# Fitting a nanobody around a tryptophan on a DUF2591 protein

A tryptophan sits in one of the helices of this target, a DUF2591 domain-containing protein, offering a broad aromatic surface to anything that binds there. Around it lie two phenylalanines, a pair of glycines and the end of another helix. A script edited a nanobody against this site, making each step on the best design so far, called the parent sequence. Every structure and outcome here was computed, and none was measured.

Target sequence: MSGFVEVKTAELQGMALDWAVTGTGCLTIEQNGLRFDQQHRPTVGGDFEIPYQPSTNWGQGGLLISRFLMDFSCDHTETIGAALCDENGMYLNDHMSYGPTHLIAACRALVTYKTGEWVCIPKELLS

Starting nanobody: QVQLQESGGGLVQAGGSLRLSCAASGNTRGLNFMGWYRQAPGKEREFVAAILSNGNTIYADSVKGRFTISRDNAKNTVYLQMNSLKPEDTAVYYCASITKGYWGQGTQVTVSS

Predicted complex (target, then binder):
């Protein structure tokens, strides 16, 4: 459809990655009041319109890491791997997701597990 | 691999109500972000409402307070309750799995004045 582009989850960053995280439906009650502006930028907190940026904001992304018991690896310089675990410590992902930071890797792992290897993103968020 | 089938469209007088349904079938894993778009003749497709698997809902400003989106996860079905309908709501309504990029074929809603 006009206005959306299919993108590899492994290549998502910035606002596109943040939007994809909202699309997993995994937001906690503490992040209630989800809204999108006309450019599809997500906010939380209702009328307070707090930008939702889990891929760069530790206060937001850290809740996802804790909720999904994420495991991390340091494979190469500035290459962080992330995977989701179940309550018994078993990996939920078939493979780790990677990023230049823990939060980016974690968000990519979550989107991969919940949505898949490909995700449709509003064009406005990719420029 | 996923099929989305809309139903419930039709002709209705202004001020009336309709309830649209969107049944998902096939491999329904990962349908966390479901919603409705609409397209009036000669216009671009526009967002109407969405519901996430956690129950959060998002509405376009033009429909807030009049439309209610809901889902029944046991039936893999999403509903759009449309109240206080206006002629400007006339459009083909499409169900979508927004992040997965699946779309239904659309159902016509016509609101006469």
């Amino acid at each position: 459809m006009s206005g959306f582009v299919e993108v590899k989850t492994a290549e998502l960053q910035g606002m596109a990655l943040d939007w994809a995280v909202t699309g997993t439906g995994c937001l906690t009650i503490e992040q209630n009041g989800l809204r999108f502006d006309q450019q599809h930028r997500p906010t939380v907190g209702g009328d307070f319109e707090i930008p939702y940026q889990p891929s760069t904001n530790w206060g937001q992304g850290g809740l996802l890491i804790s909720r999904f018991l994420m495991d991390f690896s340091c494979d190469h310089t500035e290459t962080i791997g992330a995977a989701l675990c179940d309550e018994n410590g078993m990996y939920l992902n078939d493979h780790m997701s990677y990023g230049p930071t823990h939060l980016i890797a974690a968000c990519r792992a979550l989107v991969t597990y919940k949505t898949g290897e490909w995700v449709c993103i509003p064009k406005e968020l990719l420029s | 691999q996923v099929q989305l089938q809309e139903s419930g469209g039709g002709l209705v007088q202004a001020g009336g109500s309709l309830r649209l349904s969107c049944a998902a079938s096939g491999n329904t894993r990962g349908l966390n972000f479901m919603g409705w778009y609409r397209q009036a003749p000669g216009k671009e497709r526009e967002f109407v409402a969405a519901i996430l698997s956690n129950g959060n809902t998002i509405y376009a400003d033009s429909v807030k307070g009049r439309f209610t989106i809901s889902r029944d996860n046991a039936k893999n079905t999403v509903y759009l309750q449309m109240n206080s309908l206006k002629p400007e709501d006339t459009a083909v309504y499409y169900c979508a799995s927004i992040t997965k990029g699946y779309w239904g074929q659309g159902t016509q809603v016509t609101v006469s004045s």

Numbering runs sequentially along each chain and follows no antibody scheme. All edits were made in the nanobody's three binding loops, CDR1, CDR2 and CDR3.

## Around Trp19 and Phe4

The first step, F33Y/I58F, was predicted to destabilize the complex severely. In the parent, Phe33 of CDR1 lay against the target's Trp19, Gly23 and Phe36, while Ile58 of CDR2 met target Leu34 and Phe36. The variant could not be placed reliably on the target. Both edits added bulk next to Phe36, so crowding was plausible, but this step could not separate their effects.

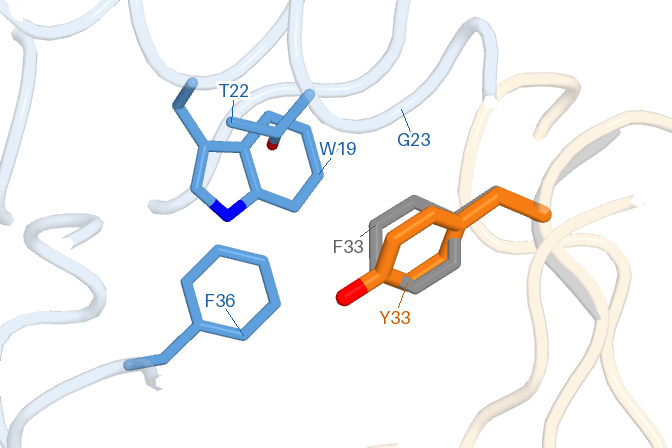
F33Y overlaid on the parent's pose near target Trp19, Gly23 and Phe36, with the old side chain gray, the new one orange and target residues blue. Only one of the repeated predictions is pictured each time, with dashes for its possible hydrogen bonds; the text counts only contacts that most of the models share.

G30L/I98G also came out far behind in the prediction, with no dependable binding mode. The binder's Gly30 had only grazed target Lys114, whereas Ile98 in CDR3 had rested on target Phe4 and Trp19. Glycine at 98 removed a greasy side chain from two aromatic partners, and leucine at 30 added one where there had been none. Either could have been responsible.

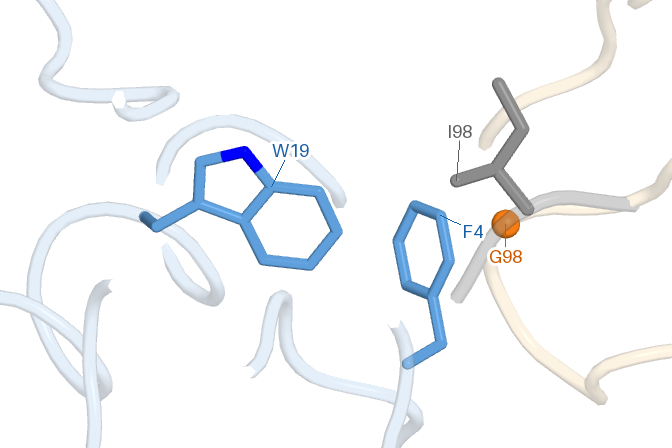
I98G superimposed on the parent's pose, with target Phe4 and Trp19.

G101L was expected to hurt badly. Gly101 of CDR3 had made only a glancing contact with target Cys120, and with leucine there the model found no convincing arrangement. Glycine takes little room and allows backbone angles that other residues resist, and the loop may have depended on either property.

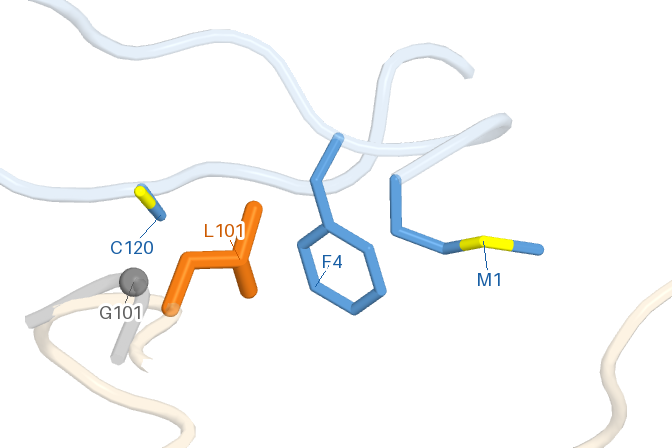
G101L laid onto the parent's pose beside target Met1, Phe4 and Cys120.

## The helix end at Lys114 and the strand at Cys120

With N32Y, the modelled interaction got much weaker. The binder's Asn32 had leaned on target Thr24 and formed a hydrogen bond to the backbone of Lys114. The tyrosine variant had no trustworthy pose. A long, rigid ring probably could not put a polar group where the short amide had held one.

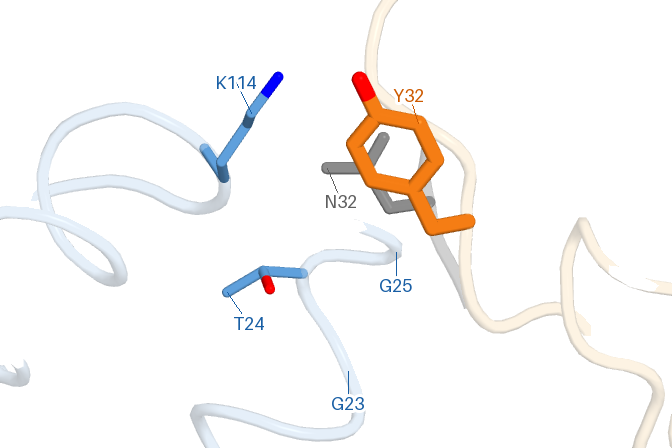
N32Y among target Gly23, Thr24, Gly25 and Lys114.

R29F was predicted to improve binding greatly. Arg29 in CDR1 had made no lasting contact with the target, but Phe29 settled against target Tyr113, Lys114, Thr115 and Gly116, where a helix gives way to a loop. A flat ring can cover backbone and the nonpolar parts of side chains, which likely suited this surface better than a flexible positive charge near a lysine. R29F joined the parent sequence.

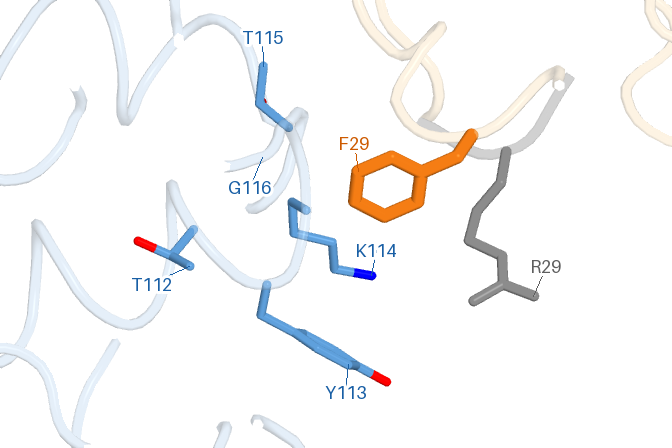
R29F alongside the target stretch from Thr112 to Gly116.

T99V was predicted to impair binding heavily, and the complex could no longer be modelled with confidence. Thr99 of CDR3 had touched target Trp19 and Val119 and shared a backbone-to-backbone hydrogen bond with Cys120. Valine has nearly the same shape, with a methyl in place of the hydroxyl. That suggested the hydroxyl mattered, although the known hydrogen bond used only backbone atoms and did not explain the loss.

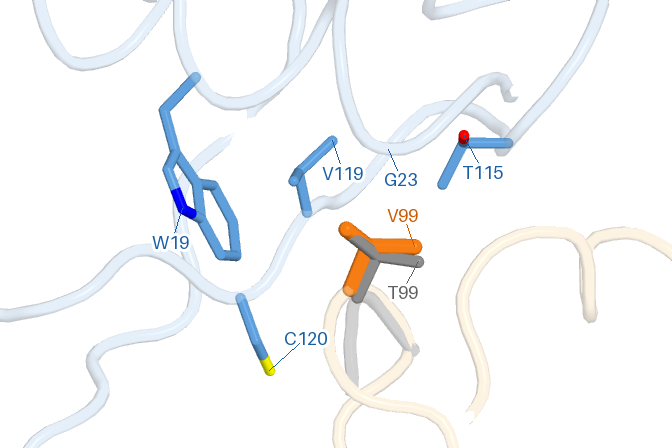
T99V with target Trp19, Val119 and Cys120.

The next step, F29P, fell far behind its parent in the prediction. The binder's Phe29 had covered the target from Tyr113 to Gly116, and the proline version found no secure placement. Proline lacks the reach of a phenyl ring and restricts the backbone, so it may have both uncovered that patch and bent CDR1.

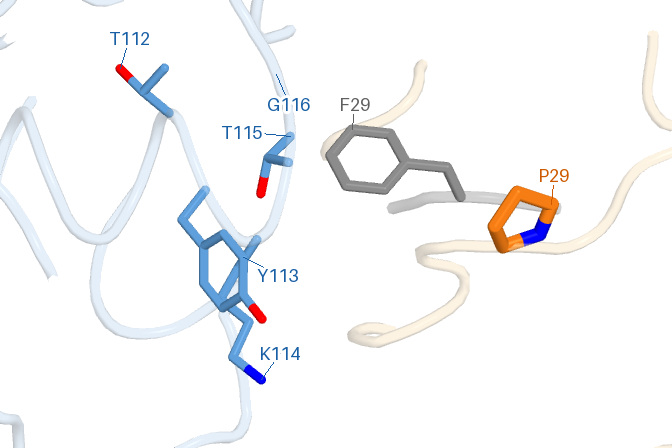
F29P next to target Tyr113, Lys114, Thr115 and Gly116.

## Across the site from Leu34 to Lys114

N56I was predicted to stabilize the complex, a clear gain. Asn56 in CDR2 had merely brushed the target's Leu27 and Leu34, while Ile56 made firm contact with Leu34. An amide has little to offer two leucines, and a branched hydrocarbon was presumably the better match. The parent sequence now carried R29F and N56I.

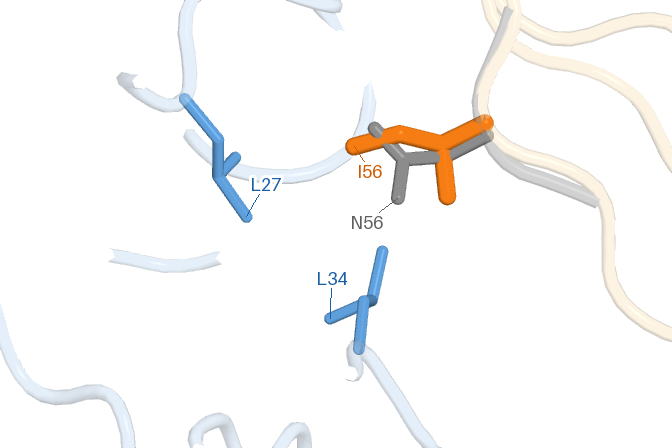
N56I facing target Leu27 and Leu34.

F33L made the modelled interaction far weaker. Where the binder's Phe33 had spanned target Trp19, Gly23 and Phe36, Leu33 reached only Trp19. In this sequence, the smaller side chain seemed to leave part of the central hydrophobic patch uncovered.

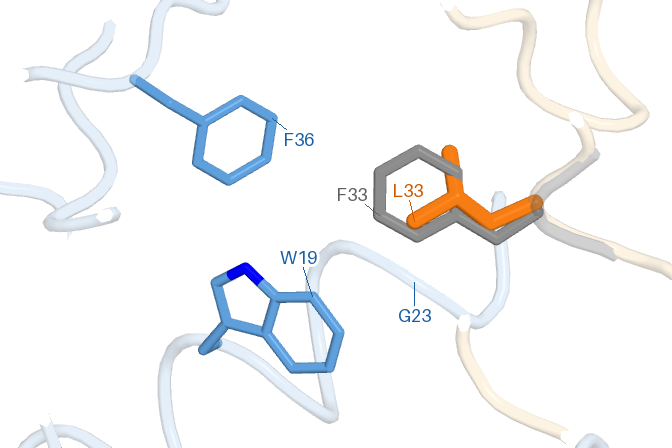
F33L shown with target Trp19, Gly23 and Phe36.

G30S was expected to do considerable harm. The binder's Gly30 had lightly touched target Lys114 and Thr115, and Ser30 actually gained a hydrogen bond to the Lys114 backbone. Next door, however, Phe29 lost its contacts with target Lys114, Thr115 and Gly116. The glycine may have let the loop hold that ring in place, and the new bond apparently did not make up for displacing it.

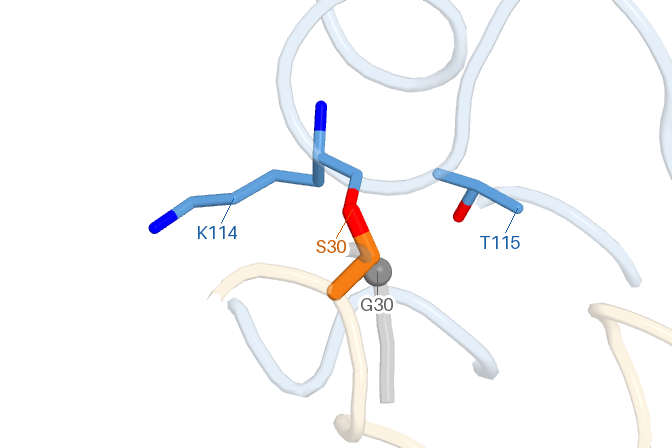
G30S beside target Lys114 and Thr115.

## CDR3 against Trp19

T99Y was predicted to destabilize the complex sharply. The binder's Thr99 had fitted against target Trp19 and Val119 with its backbone bonded to Cys120, and tyrosine left the model without a credible pose. Tyrosine kept a hydroxyl, but at the far end of a large ring. Taken with the valine result, this suggested a need for both small size and a polar group near the backbone.

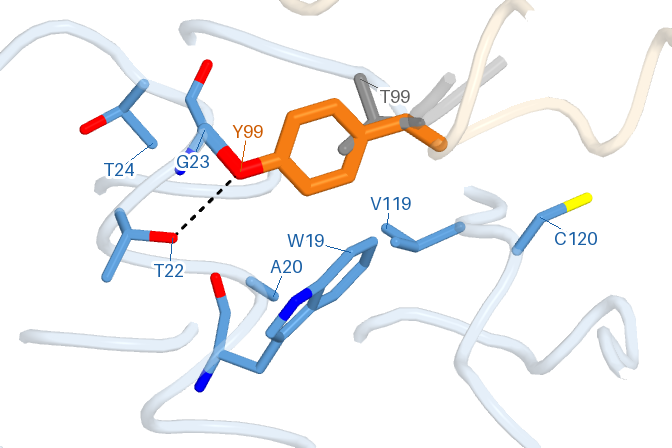
T99Y surrounded by target Trp19, Thr22, Gly23, Val119 and Cys120.

For I98A, the prediction was again a large loss, with no reliable docking. The binder's Ile98 had bridged target Phe4 and Trp19, a gap that alanine's single methyl was probably too short to fill. This edit stood alone, so it showed that shrinking position 98 could be enough to upset the modelled complex, as may also have happened with G30L/I98G.

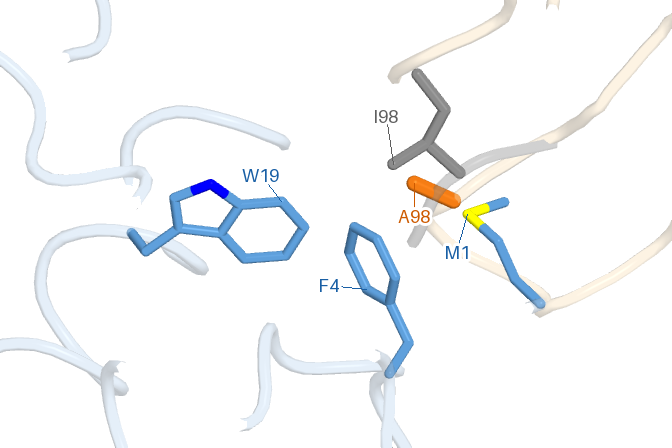
I98A overlaid on the parent's pose near target Met1, Phe4 and Trp19.

## CDR1 and CDR2 near Gly23

L31F left predicted binding essentially unchanged. Neither leucine nor phenylalanine at this CDR1 position kept a steady contact with the target. Elsewhere, the binder's Phe29 lost touch with target Tyr113 and its Tyr37 with target Met1, at no evident net cost. The parent sequence stayed as it was.

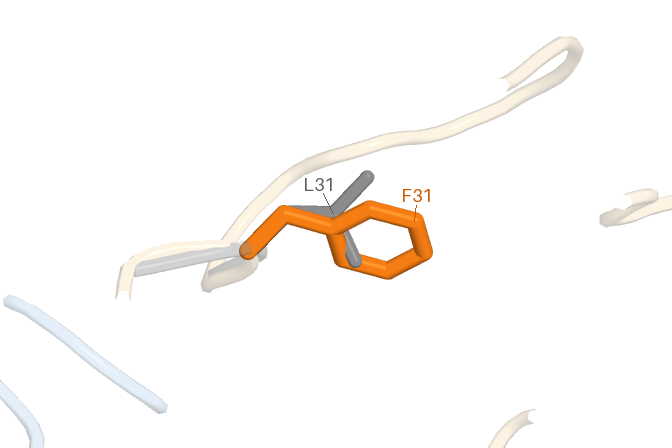
L31F, with no target residue close enough to be drawn.

F33Y, this time alone, was predicted to impair binding severely. The binder's Phe33 had sat against target Trp19, Gly23 and Phe36, and adding one hydroxyl to the ring left the pose uncertain. A hydroxyl takes up space and is costly to bury without a partner, so it likely suited this nonpolar spot poorly. It might also have accounted for the first step, leaving the effect of I58F unknown.

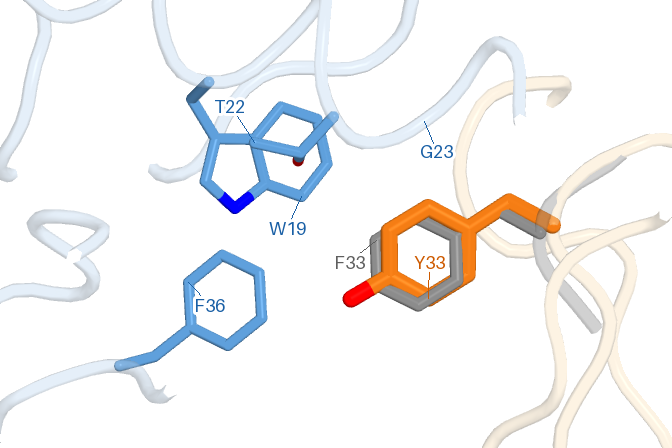
F33Y amid target Trp19, Thr22, Gly23 and Phe36.

L52R came out well behind, with a large predicted loss. Leu52 in CDR2 had lain over the target's Gly23 and Gly25, and the arginine variant gave no settled complex. Glycines let a neighbor come right up to the backbone. A long, charged side chain probably had neither room nor a counter-charge there.

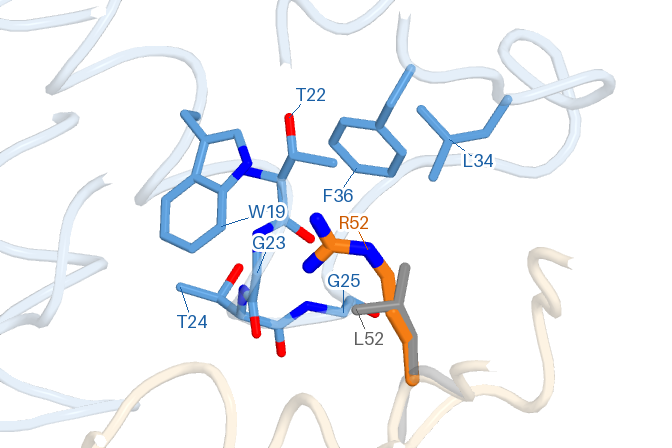
L52R superimposed on the parent's pose, with target Trp19, Gly23, Gly25 and Phe36.

The pair L31F/F33L was expected to help, by a clear margin. The binder's Phe31 still made no steady target contact, and Leu33 held target Trp19 and Gly23 while giving up Phe36. The gains appeared in the nanobody's framework: Phe47 took up target Phe36, and Tyr37 met target Phe4 and formed a hydrogen bond to His40. As with L31F alone, Tyr37 left target Met1 and Phe29 left target Tyr113.

On this same parent, L31F had been neutral and F33L strongly unfavorable, so the predicted benefit belonged to the combination. Perhaps Phe31 altered CDR1 so that a smaller residue at 33 let the framework move closer, though the contacts did not reveal how. Both edits entered the parent sequence.

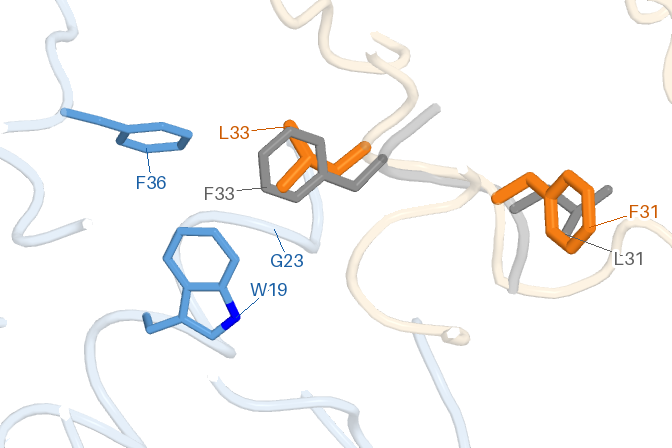
L31F/F33L, with target Trp19, Gly23 and Phe36.

## Back at Lys114 and Cys120

After N32Q, the modelled interaction was plainly weaker. The binder's Gln32 kept both the contact with target Thr24 and the hydrogen bond to the Lys114 backbone, and it added some packing against Lys114. The contacts alone therefore did not explain the decline. Since tyrosine had fared worse still in an earlier parent, asparagine's short reach may simply have fitted best.

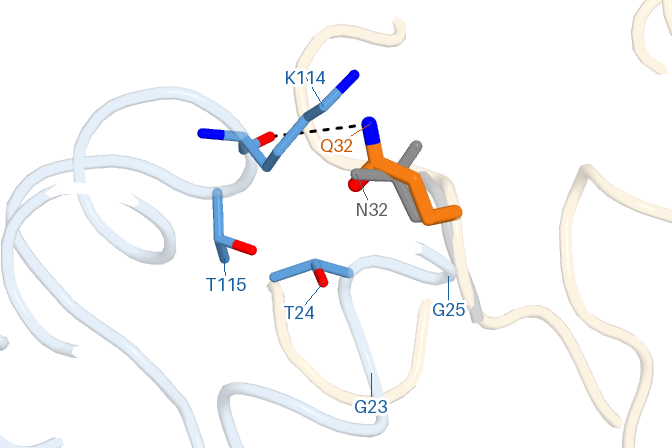
N32Q near target Thr24, Lys114 and Thr115.

G101F was predicted to hurt a great deal. As with leucine, replacing the binder's Gly101, which just skimmed target Cys120, left no well-defined pose. Two bulky residues had now behaved alike, consistent with a lack of space or a need for glycine's flexibility.

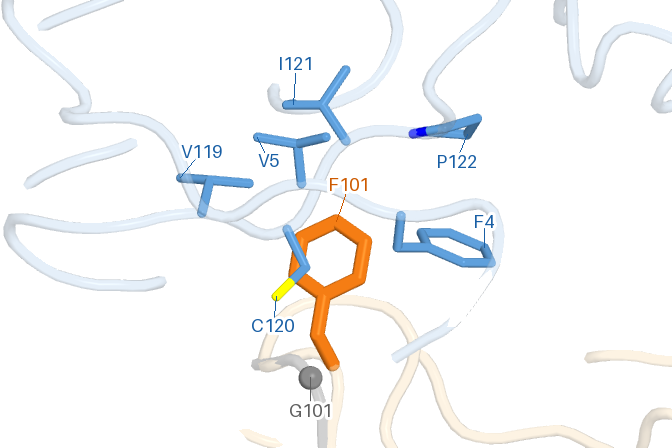
G101F laid onto the parent's pose beside target Phe4, Val119, Cys120 and Pro122.

## The whole interface

The best design overall carried R29F, L31F, F33L and N56I. It came out far ahead of the starting nanobody in the prediction, and its interface was modelled with confidence.

Final nanobody: QVQLQESGGGLVQAGGSLRLSCAASGNTFGFNLMGWYRQAPGKEREFVAAILSNGITIYADSVKGRFTISRDNAKNTVYLQMNSLKPEDTAVYYCASITKGYWGQGTQVTVSS

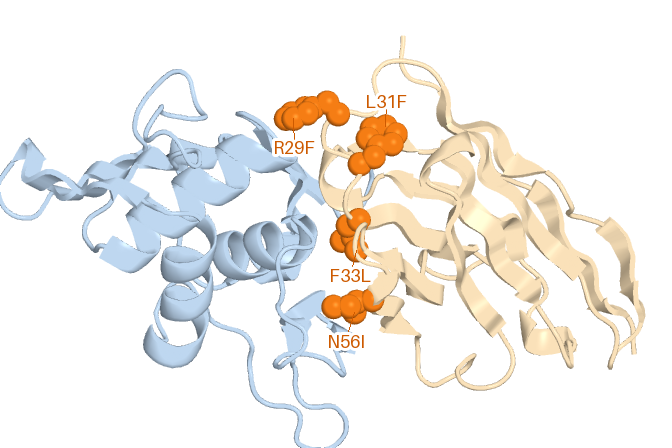
The final complex, with the target pale blue, the binder pale orange and the side chains that differ from the start as orange spheres.

At the center, the predictions favored nonpolar cover for the target's Trp19. The binder supplied it with Ile98, which also reached target Phe4, and with position 33, where phenylalanine served and leucine did better only alongside Phe31. Threonine was preferred at binder position 99, its backbone bonded to target Cys120.

Around the rim, they favored a phenyl ring at binder position 29 over target Lys114 to Gly116, a short amide at 32 reaching the Lys114 backbone, leucine at 52 over the target's two glycines, and a branched hydrophobe at 56 against target Leu27 and Leu34. The binder's Asn54 and Lys100 added hydrogen bonds to the target backbone, while Ile58 and framework Tyr37, Phe47 and Trp103 supplied further packing. None of these six was tested alone, nor was binder Lys64, which sat near the like charge of target Arg35.

The predictions argued against shrinking the binder's Ile98, lengthening Asn32, or replacing Thr99 with valine or tyrosine. They also disfavored proline at 29, tyrosine at 33 and arginine at 52. Binder positions 30 and 101 did best as glycines, even though they hardly contacted the target.